# Nanobody variants against holo-[acyl-carrier-protein] synthase

The starting design is a 120-residue nanobody (VHH), modelled with its three binding loops against a largely helix-and-loop surface of holo-[acyl-carrier-protein] synthase from the Terrabacteria group. All structures and binding effects described here are computed, not measured.

Target sequence: MITGIGVDIVDLARFDRAITRTPKLVPRLFAESERDLPLHSLAARFAAKEAVIKALGRADVVRAIDIEVVSDEHGNPSLHLHGAVAELAAQRGIRHWHLTMTHDAGVACAFVVAETEDAR

Starting binder sequence: QLQLVESGGGLVQAGGSLRLSCTASGFSVRMGWFRQGPGKEREFVASIGMISGDTYYADSVKGRFTISRDNAKNTLYLQMNSLKSEDTAVYYCAARDDIPLLLVERVDYWGKGTRVTVSS

Co-folded model of the target and the binder:
Amino acid sequence: MITGIGVDIVDLARFDRAITRTPKLVPRLFAESERDLPLHSLAARFAAKEAVIKALGRADVVRAIDIEVVSDEHGNPSLHLHGAVAELAAQRGIRHWHLTMTHDAGVACAFVVAETEDAR
Amino acid sequence: QLQLVESGGGLVQAGGSLRLSCTASGFSVRMGWFRQGPGKEREFVASIGMISGDTYYADSVKGRFTISRDNAKNTLYLQMNSLKSEDTAVYYCAARDDIPLLLVERVDYWGKGTRVTVSS
């Protein structure tokens, strides 16, 4: 059963200006595995982190760095949650996360679904 | 060392409106407003993502308050409509270099506050 859906859109130029003006944001917001990616990939991952928070609803204890996007051997993205956000998801019975990301027309977008039912 | 300077507070009759402003000395990931009423603890009012544009509101202000931003001026606004006596408080501008901004203990930078008094 789906218990949450989140979507977020990030303007690439605005994101570029933010991390250029404040370089410390990258290590603050992104896991080590994410940091060396190109601009559009970082922006999409920022959108994914925001989308997870929206799917959780009230998520007071979340840190962006604990919402990691990991690519498998085929390049498919998935969510790996750590720390307090992982504990919150478990408390809410969330068993599965689904993620897709795209970029076009100067924006990056991420769409996230949270499920409480059977493993797949 | 981000500095936040609020303005726009004052005395207003119930049912009236005020617009608060907060000017920041630099960029932050999320900015928002907290308030502290007489004899109460400081509480969340509203926040906005400076990259994403996402907004969140406390239930007590939804539909009455509107948060907005002007990134060119590093300025945050809170339009407060349909004011009630329980909105009387010192309003604090807040900023955080992460997502989300909902808890007092997660705030990285505070303004000095601006007083709003709503008279009946």

Numbering runs sequentially along each chain, with no antibody scheme, and residues belong to the binder unless marked as the target's.

In the first loop, CDR1, Phe27 rests on target Ala18 and Leu25, and Arg30 pairs with target Glu50. In CDR2, Ile51 lies against target Phe15, Ala18 and Phe46, while Ser52 and Asp54 face a charged cluster of target Asp8, Glu50 and Lys54. CDR3 reaches from target Arg28 across the helix bearing target Ile53 to the loop around target Asp60.

## 1. Ile51Tyr

The predicted affinity conferred by Ile51Tyr falls far below that of the starting design. Ile51 occupies a hydrophobic patch formed by target Phe15, Ala18 and Phe46. With tyrosine, the binder cannot be placed reliably, suggesting that the patch does not accommodate a large ring with a polar tip. The starting design remains the current lead.

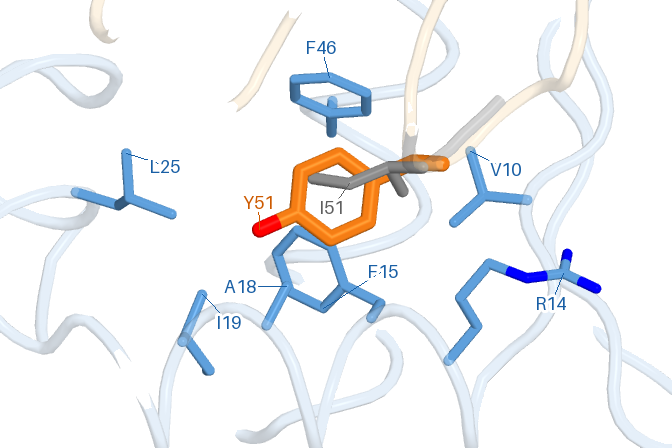
Ile51Tyr laid onto the starting pose, with the old side chain gray, the new one orange, and target residues including Phe15, Ala18 and Phe46 blue. Only one of the repeated predictions is pictured each time, with dashes for its possible hydrogen bonds; the text follows the consensus of the predictions, so the two can differ.

## 2. Tyr56His

In the Tyr56His variant, predicted recognition of the target is essentially intact. Tyr56 only grazes target Ile53 and Lys54, and histidine makes no lasting contact, as befits a peripheral position. Elsewhere, Ile99 gains contact with target Phe46, and Arg30 loses its salt bridge to target Glu50. The edit is not kept.

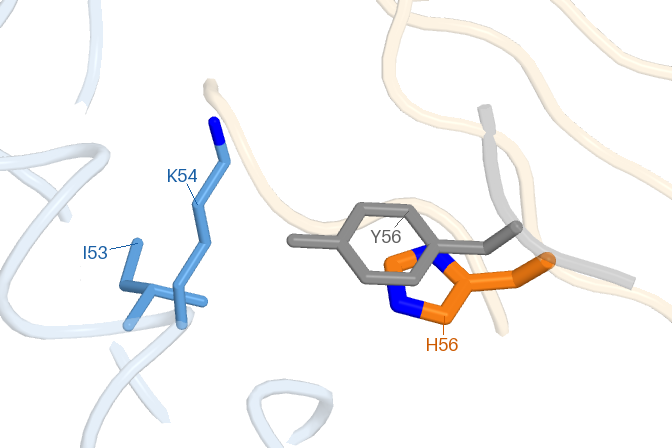
Tyr56His beside target Ile53 and Lys54.

## 3. Asp98Leu

In this binder, Asp98Leu sharply reduces predicted binding. Asp98, in CDR3, hydrogen-bonds to the backbone of target Ala64, and the leucine design yields no dependable complex. A leucine side chain cannot form that bond, so the edit may remove an anchor for the loop. Aspartate stays.

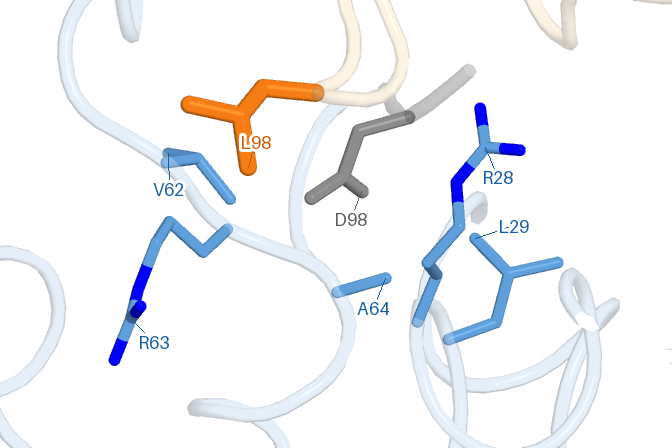
Asp98Leu with target Arg28, Arg63 and Ala64.

## 4. Ser52His

For the Ser52His variant, the computed result is a large loss of binding relative to the current lead. Ser52 donates a hydrogen bond to target Glu50, whereas the histidine design has no well-defined binding position. The ring is plausibly too bulky for a site that suits a small hydroxyl group, and the edit is dropped.

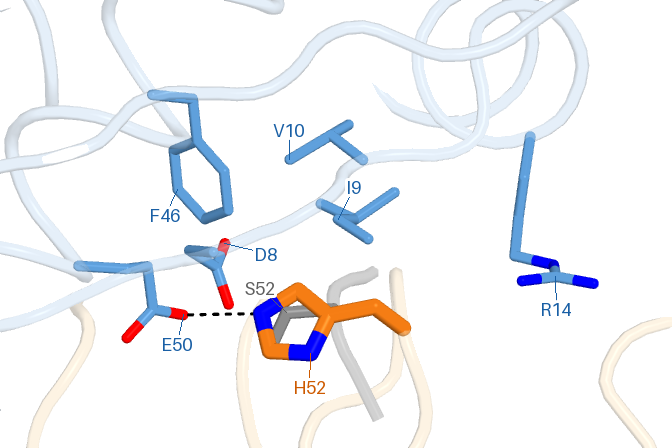
Ser52His among target Asp8, Phe46 and Glu50.

## 5. Ser52His and Asp108Tyr

When Ser52His and Asp108Tyr are introduced into the current lead, predicted binding declines steeply. The original residues supply a hydrogen bond to target Glu50 and a salt bridge to target Arg28, respectively, and no trustworthy arrangement emerges without them. Ser52His is already very damaging alone, so the effect of the tyrosine cannot be separated. Neither edit is kept.

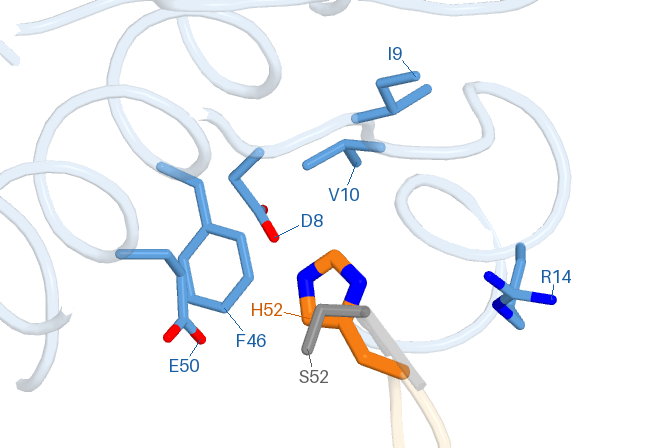
Ser52His from the paired edits, near target Asp8, Arg14 and Glu50.

## 6. Asp108Gln

The modelled affinity conferred by Asp108Gln trails that of the current lead by a wide margin. Neutral glutamine cannot reproduce the salt bridge from the end of CDR3 to target Arg28, and the binder's placement becomes uncertain. This particular design appears to depend on the charge pair, and Asp108 is retained.

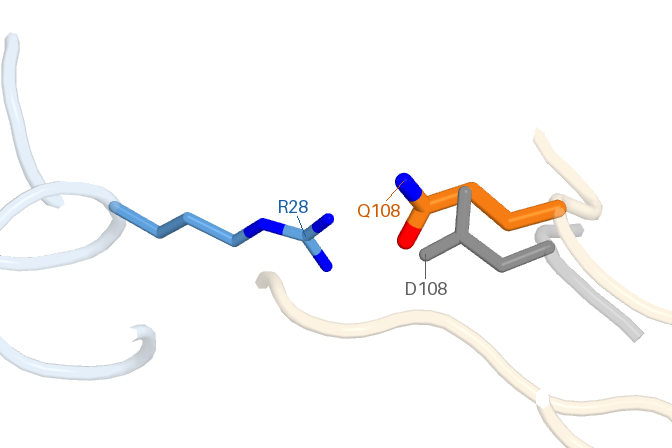
Asp108Gln opposite target Arg28.

## 7. Pro100Met

In the Pro100Met variant, predicted recognition of the target is better. Pro100 lies against target Ile53 and Val62, while methionine keeps only the former contact. Neighbouring Ile99 gains target Phe46, and the bridge from Arg30 to target Glu50 disappears, but both shifts also accompany Tyr56His without benefit. The contacts therefore do not explain the gain, though releasing proline's backbone constraint may help CDR3 settle. This design becomes the current lead.

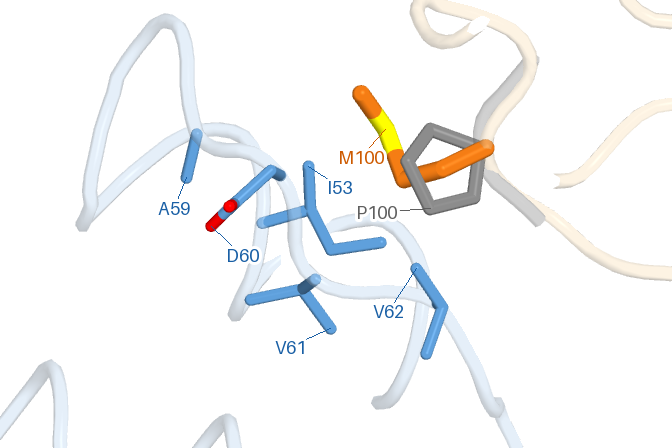
Pro100Met with target Ile53 and the target loop from Ala59 to Val62.

## 8. Ser52Arg

In this binder, Ser52Arg greatly reduces modelled binding. Arginine could in principle pair with target Glu50, serine's hydrogen-bond partner, yet no convincing complex results. Together with the histidine outcome, this suggests that limited space outweighs charge complementarity here. Serine stays.

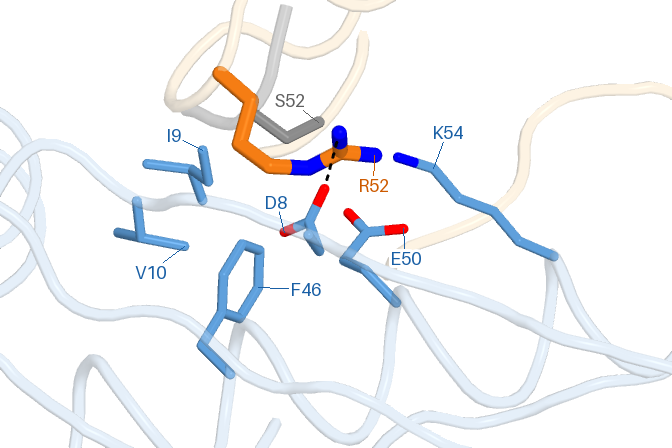
Ser52Arg amid target Asp8, Glu50 and Lys54.

## 9. Asp54Asn

For the Asp54Asn variant, the predicted result is a gain in binding over the current lead. Asp54 forms a salt bridge with target Lys54 but also sits near the negative charges of target Asp8 and Glu50. Asparagine still lies against target Lys54 and hydrogen-bonds to both it and target Asp8. Meanwhile, Ser52 switches its hydrogen bond from target Glu50 to target Asp8.

The neutral amide probably relieves repulsion while preserving size and polarity, which would repay the lost salt bridge. The edit joins Pro100Met in the current lead.

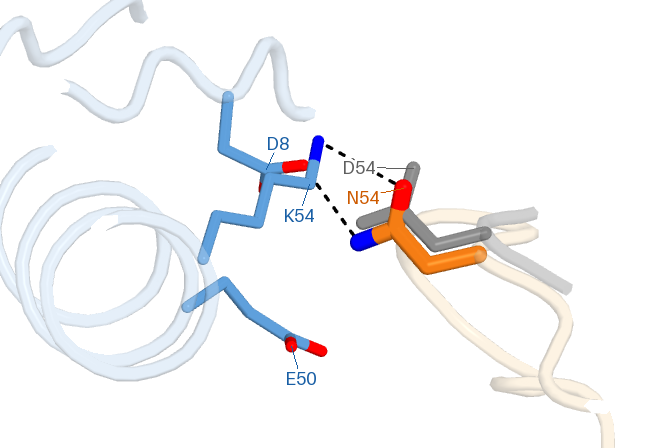
Asp54Asn facing target Asp8, Glu50 and Lys54.

## 10. Ile51Val and Ser52Asn

When Ile51Val and Ser52Asn enter the current lead together, computed binding declines. The shorter valine keeps a backbone hydrogen bond to target Arg14 and contact with target Phe46, but no longer reaches target Phe15 or Ala18. Asn52 preserves the bond to target Asp8 but loses contact with target Glu50, and Asn54 stops packing against target Lys54. Looser packing is a likely cause, although neither edit can be singled out. Both are dropped.

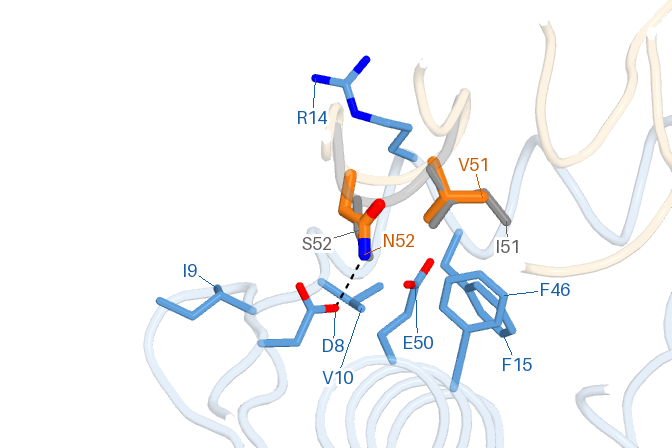
Ile51Val and Ser52Asn with target Asp8, Phe15, Phe46 and Glu50.

## 11. Met100Ser

The predicted affinity conferred by Met100Ser roughly equals that of the current lead. Methionine's contact with target Ile53 gives way to a hydrogen bond from serine to the backbone of target Ala59, and Ser52 trades target Asp8 for target Glu50. Parity between such different side chains fits the idea that the earlier gain comes from removing proline. Met100 is retained.

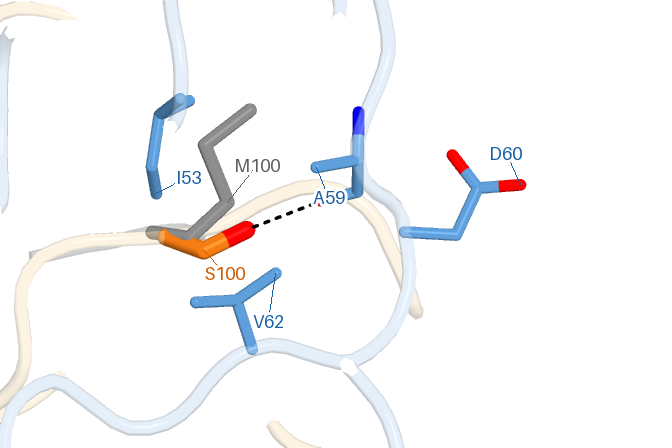
Met100Ser near target Ile53 and Ala59.

## 12. Asp98Phe

In the Asp98Phe variant, modelled recognition of the target is far poorer. In the current lead, Asp98 touches target Arg63 as well as bonding to the backbone of target Ala64. Phenylalanine, like leucine, leaves the complex unresolved, pointing to a need for a compact hydrogen-bond acceptor. The edit is set aside.

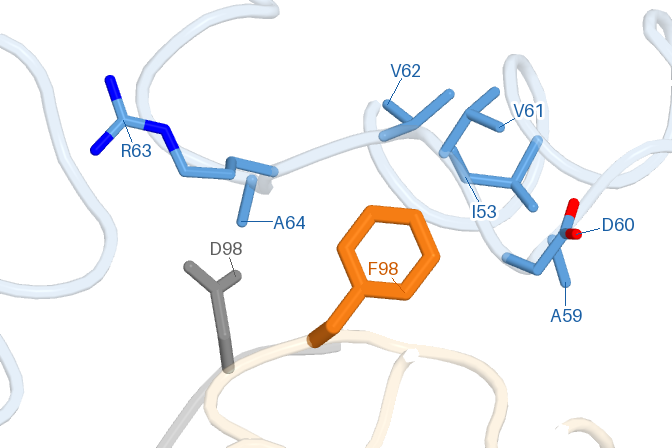
Asp98Phe alongside target Val62, Arg63 and Ala64.

## 13. Asp108Gln

In the binder now carrying Met100 and Asn54, Asp108Gln does not appreciably alter predicted binding. The salt bridge to target Arg28 is lost, and glutamine finds no stable partner. However, Arg96 no longer sits near the like charge of target Arg28, and Arg106 gains contact with target Val61.

The same edit is very costly in the starting design, so the intervening edits may have made the interface less reliant on this bridge. The current lead keeps Asp108.

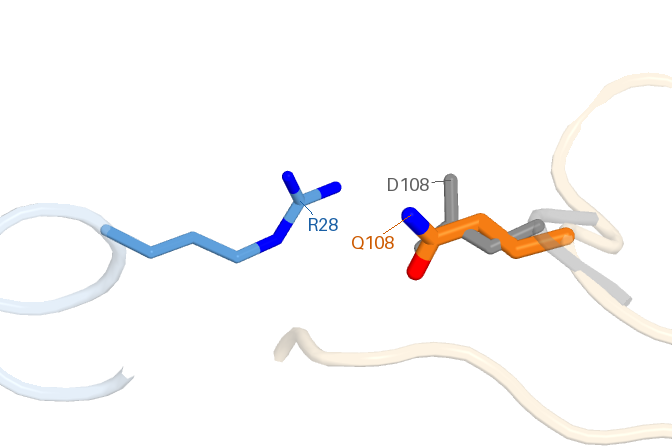
Asp108Gln and target Arg28.

## 14. Ile51Leu

For the Ile51Leu variant, the computed result is near parity in binding with the current lead. Leucine retains the backbone bond to target Arg14 and contact with target Phe15 and Phe46, while leaning on target Arg14 instead of target Ala18. Ser52 again switches from target Asp8 to target Glu50. The patch seems to accept either branching pattern at this size, and Ile51 stays.

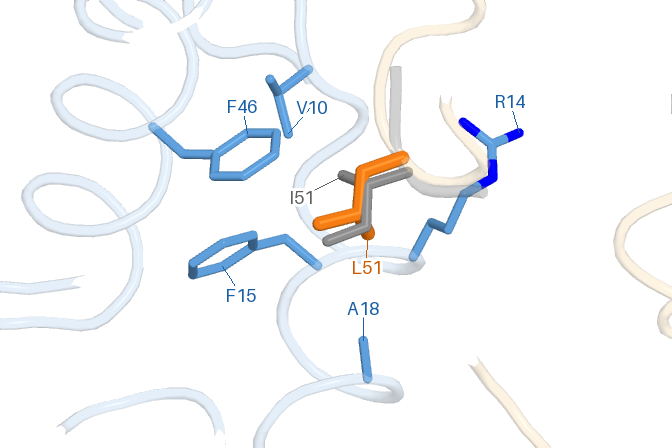
Ile51Leu with target Arg14, Phe15, Ala18 and Phe46.

## 15. Leu102Arg and Leu103Thr

When Leu102Arg and Leu103Thr are introduced into the current lead, predicted binding improves. Both leucines rest against target Asp60, offering only hydrocarbon to a charged group. Arg102 keeps that contact and adds a salt bridge, despite the nearby positive charge of target Arg58. Thr103 only brushes target Asp60 and Val61, and Ile99 gains contact with target Val62.

A more polar surface plausibly suits this target loop, but the contributions of the two edits are not separated. Both are carried forward.

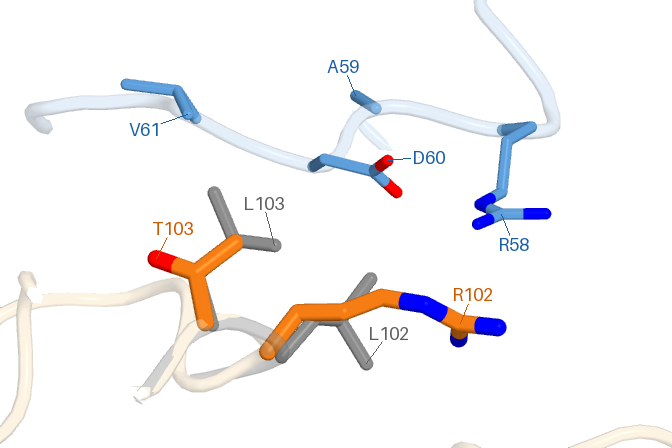
Leu102Arg and Leu103Thr beside target Arg58, Asp60 and Val61.

## 16. Ile99Phe

The expected affinity conferred by Ile99Phe trails that of the current lead. Ile99 nestles among target Phe46, Lys49, Glu50, Ile53, Val62 and Ala64, and phenylalanine retains these partners except Val62. Elsewhere, Val29 loses contact with target Phe46, Ser52 stops packing against target Glu50, and Arg96 loses its hydrogen bond to the backbone of target Val62. Losses across all three loops suggest that the ring props the binder away from the surface. Isoleucine stays.

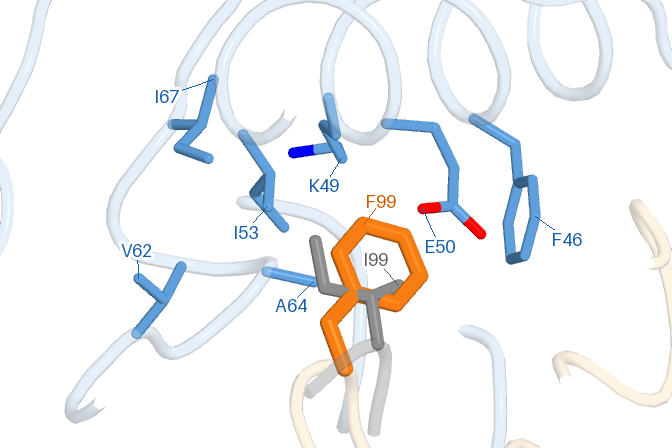
Ile99Phe surrounded by target Phe46, Lys49, Glu50, Ile53, Val62 and Ala64.

## The best design and what the predictions favor

The best design carries Asp54Asn, Pro100Met, Leu102Arg and Leu103Thr, and its predicted binding is far better than that of the starting design, with a confidently modelled interface.

Final binder sequence: QLQLVESGGGLVQAGGSLRLSCTASGFSVRMGWFRQGPGKEREFVASIGMISGNTYYADSVKGRFTISRDNAKNTLYLQMNSLKSEDTAVYYCAARDDIMLRTVERVDYWGKGTRVTVSS

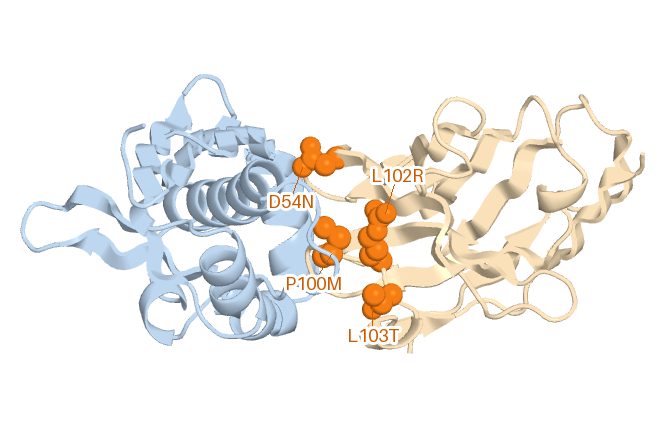
The whole final complex, with the target pale blue, the binder pale orange, and side chains that differ from the start as orange spheres.

The predictions favor two medium-sized aliphatic anchors: isoleucine or leucine at binder position 51, against target Phe15 and Phe46, and isoleucine at 99, against target Phe46 and Ile53. Beside each anchor they favor a small polar residue, with Ser52 bonding to target Asp8 or Glu50 and Asp98 to the backbone of target Ala64.

Around this core, they favor neutral asparagine at 54, where the target's charges are mixed, and the combination of Arg102 and Thr103 near target Asp60. Position 100 accepts methionine or serine, and position 56 appears to contribute little. Aspartate at 108, opposite target Arg28, is the safer choice, although its importance depends on the rest of the binder.

The predictions disfavor aromatic rings at 51 and 99, bulky side chains at 52, hydrophobic replacements at 98, a negative charge at 54 and proline at 100.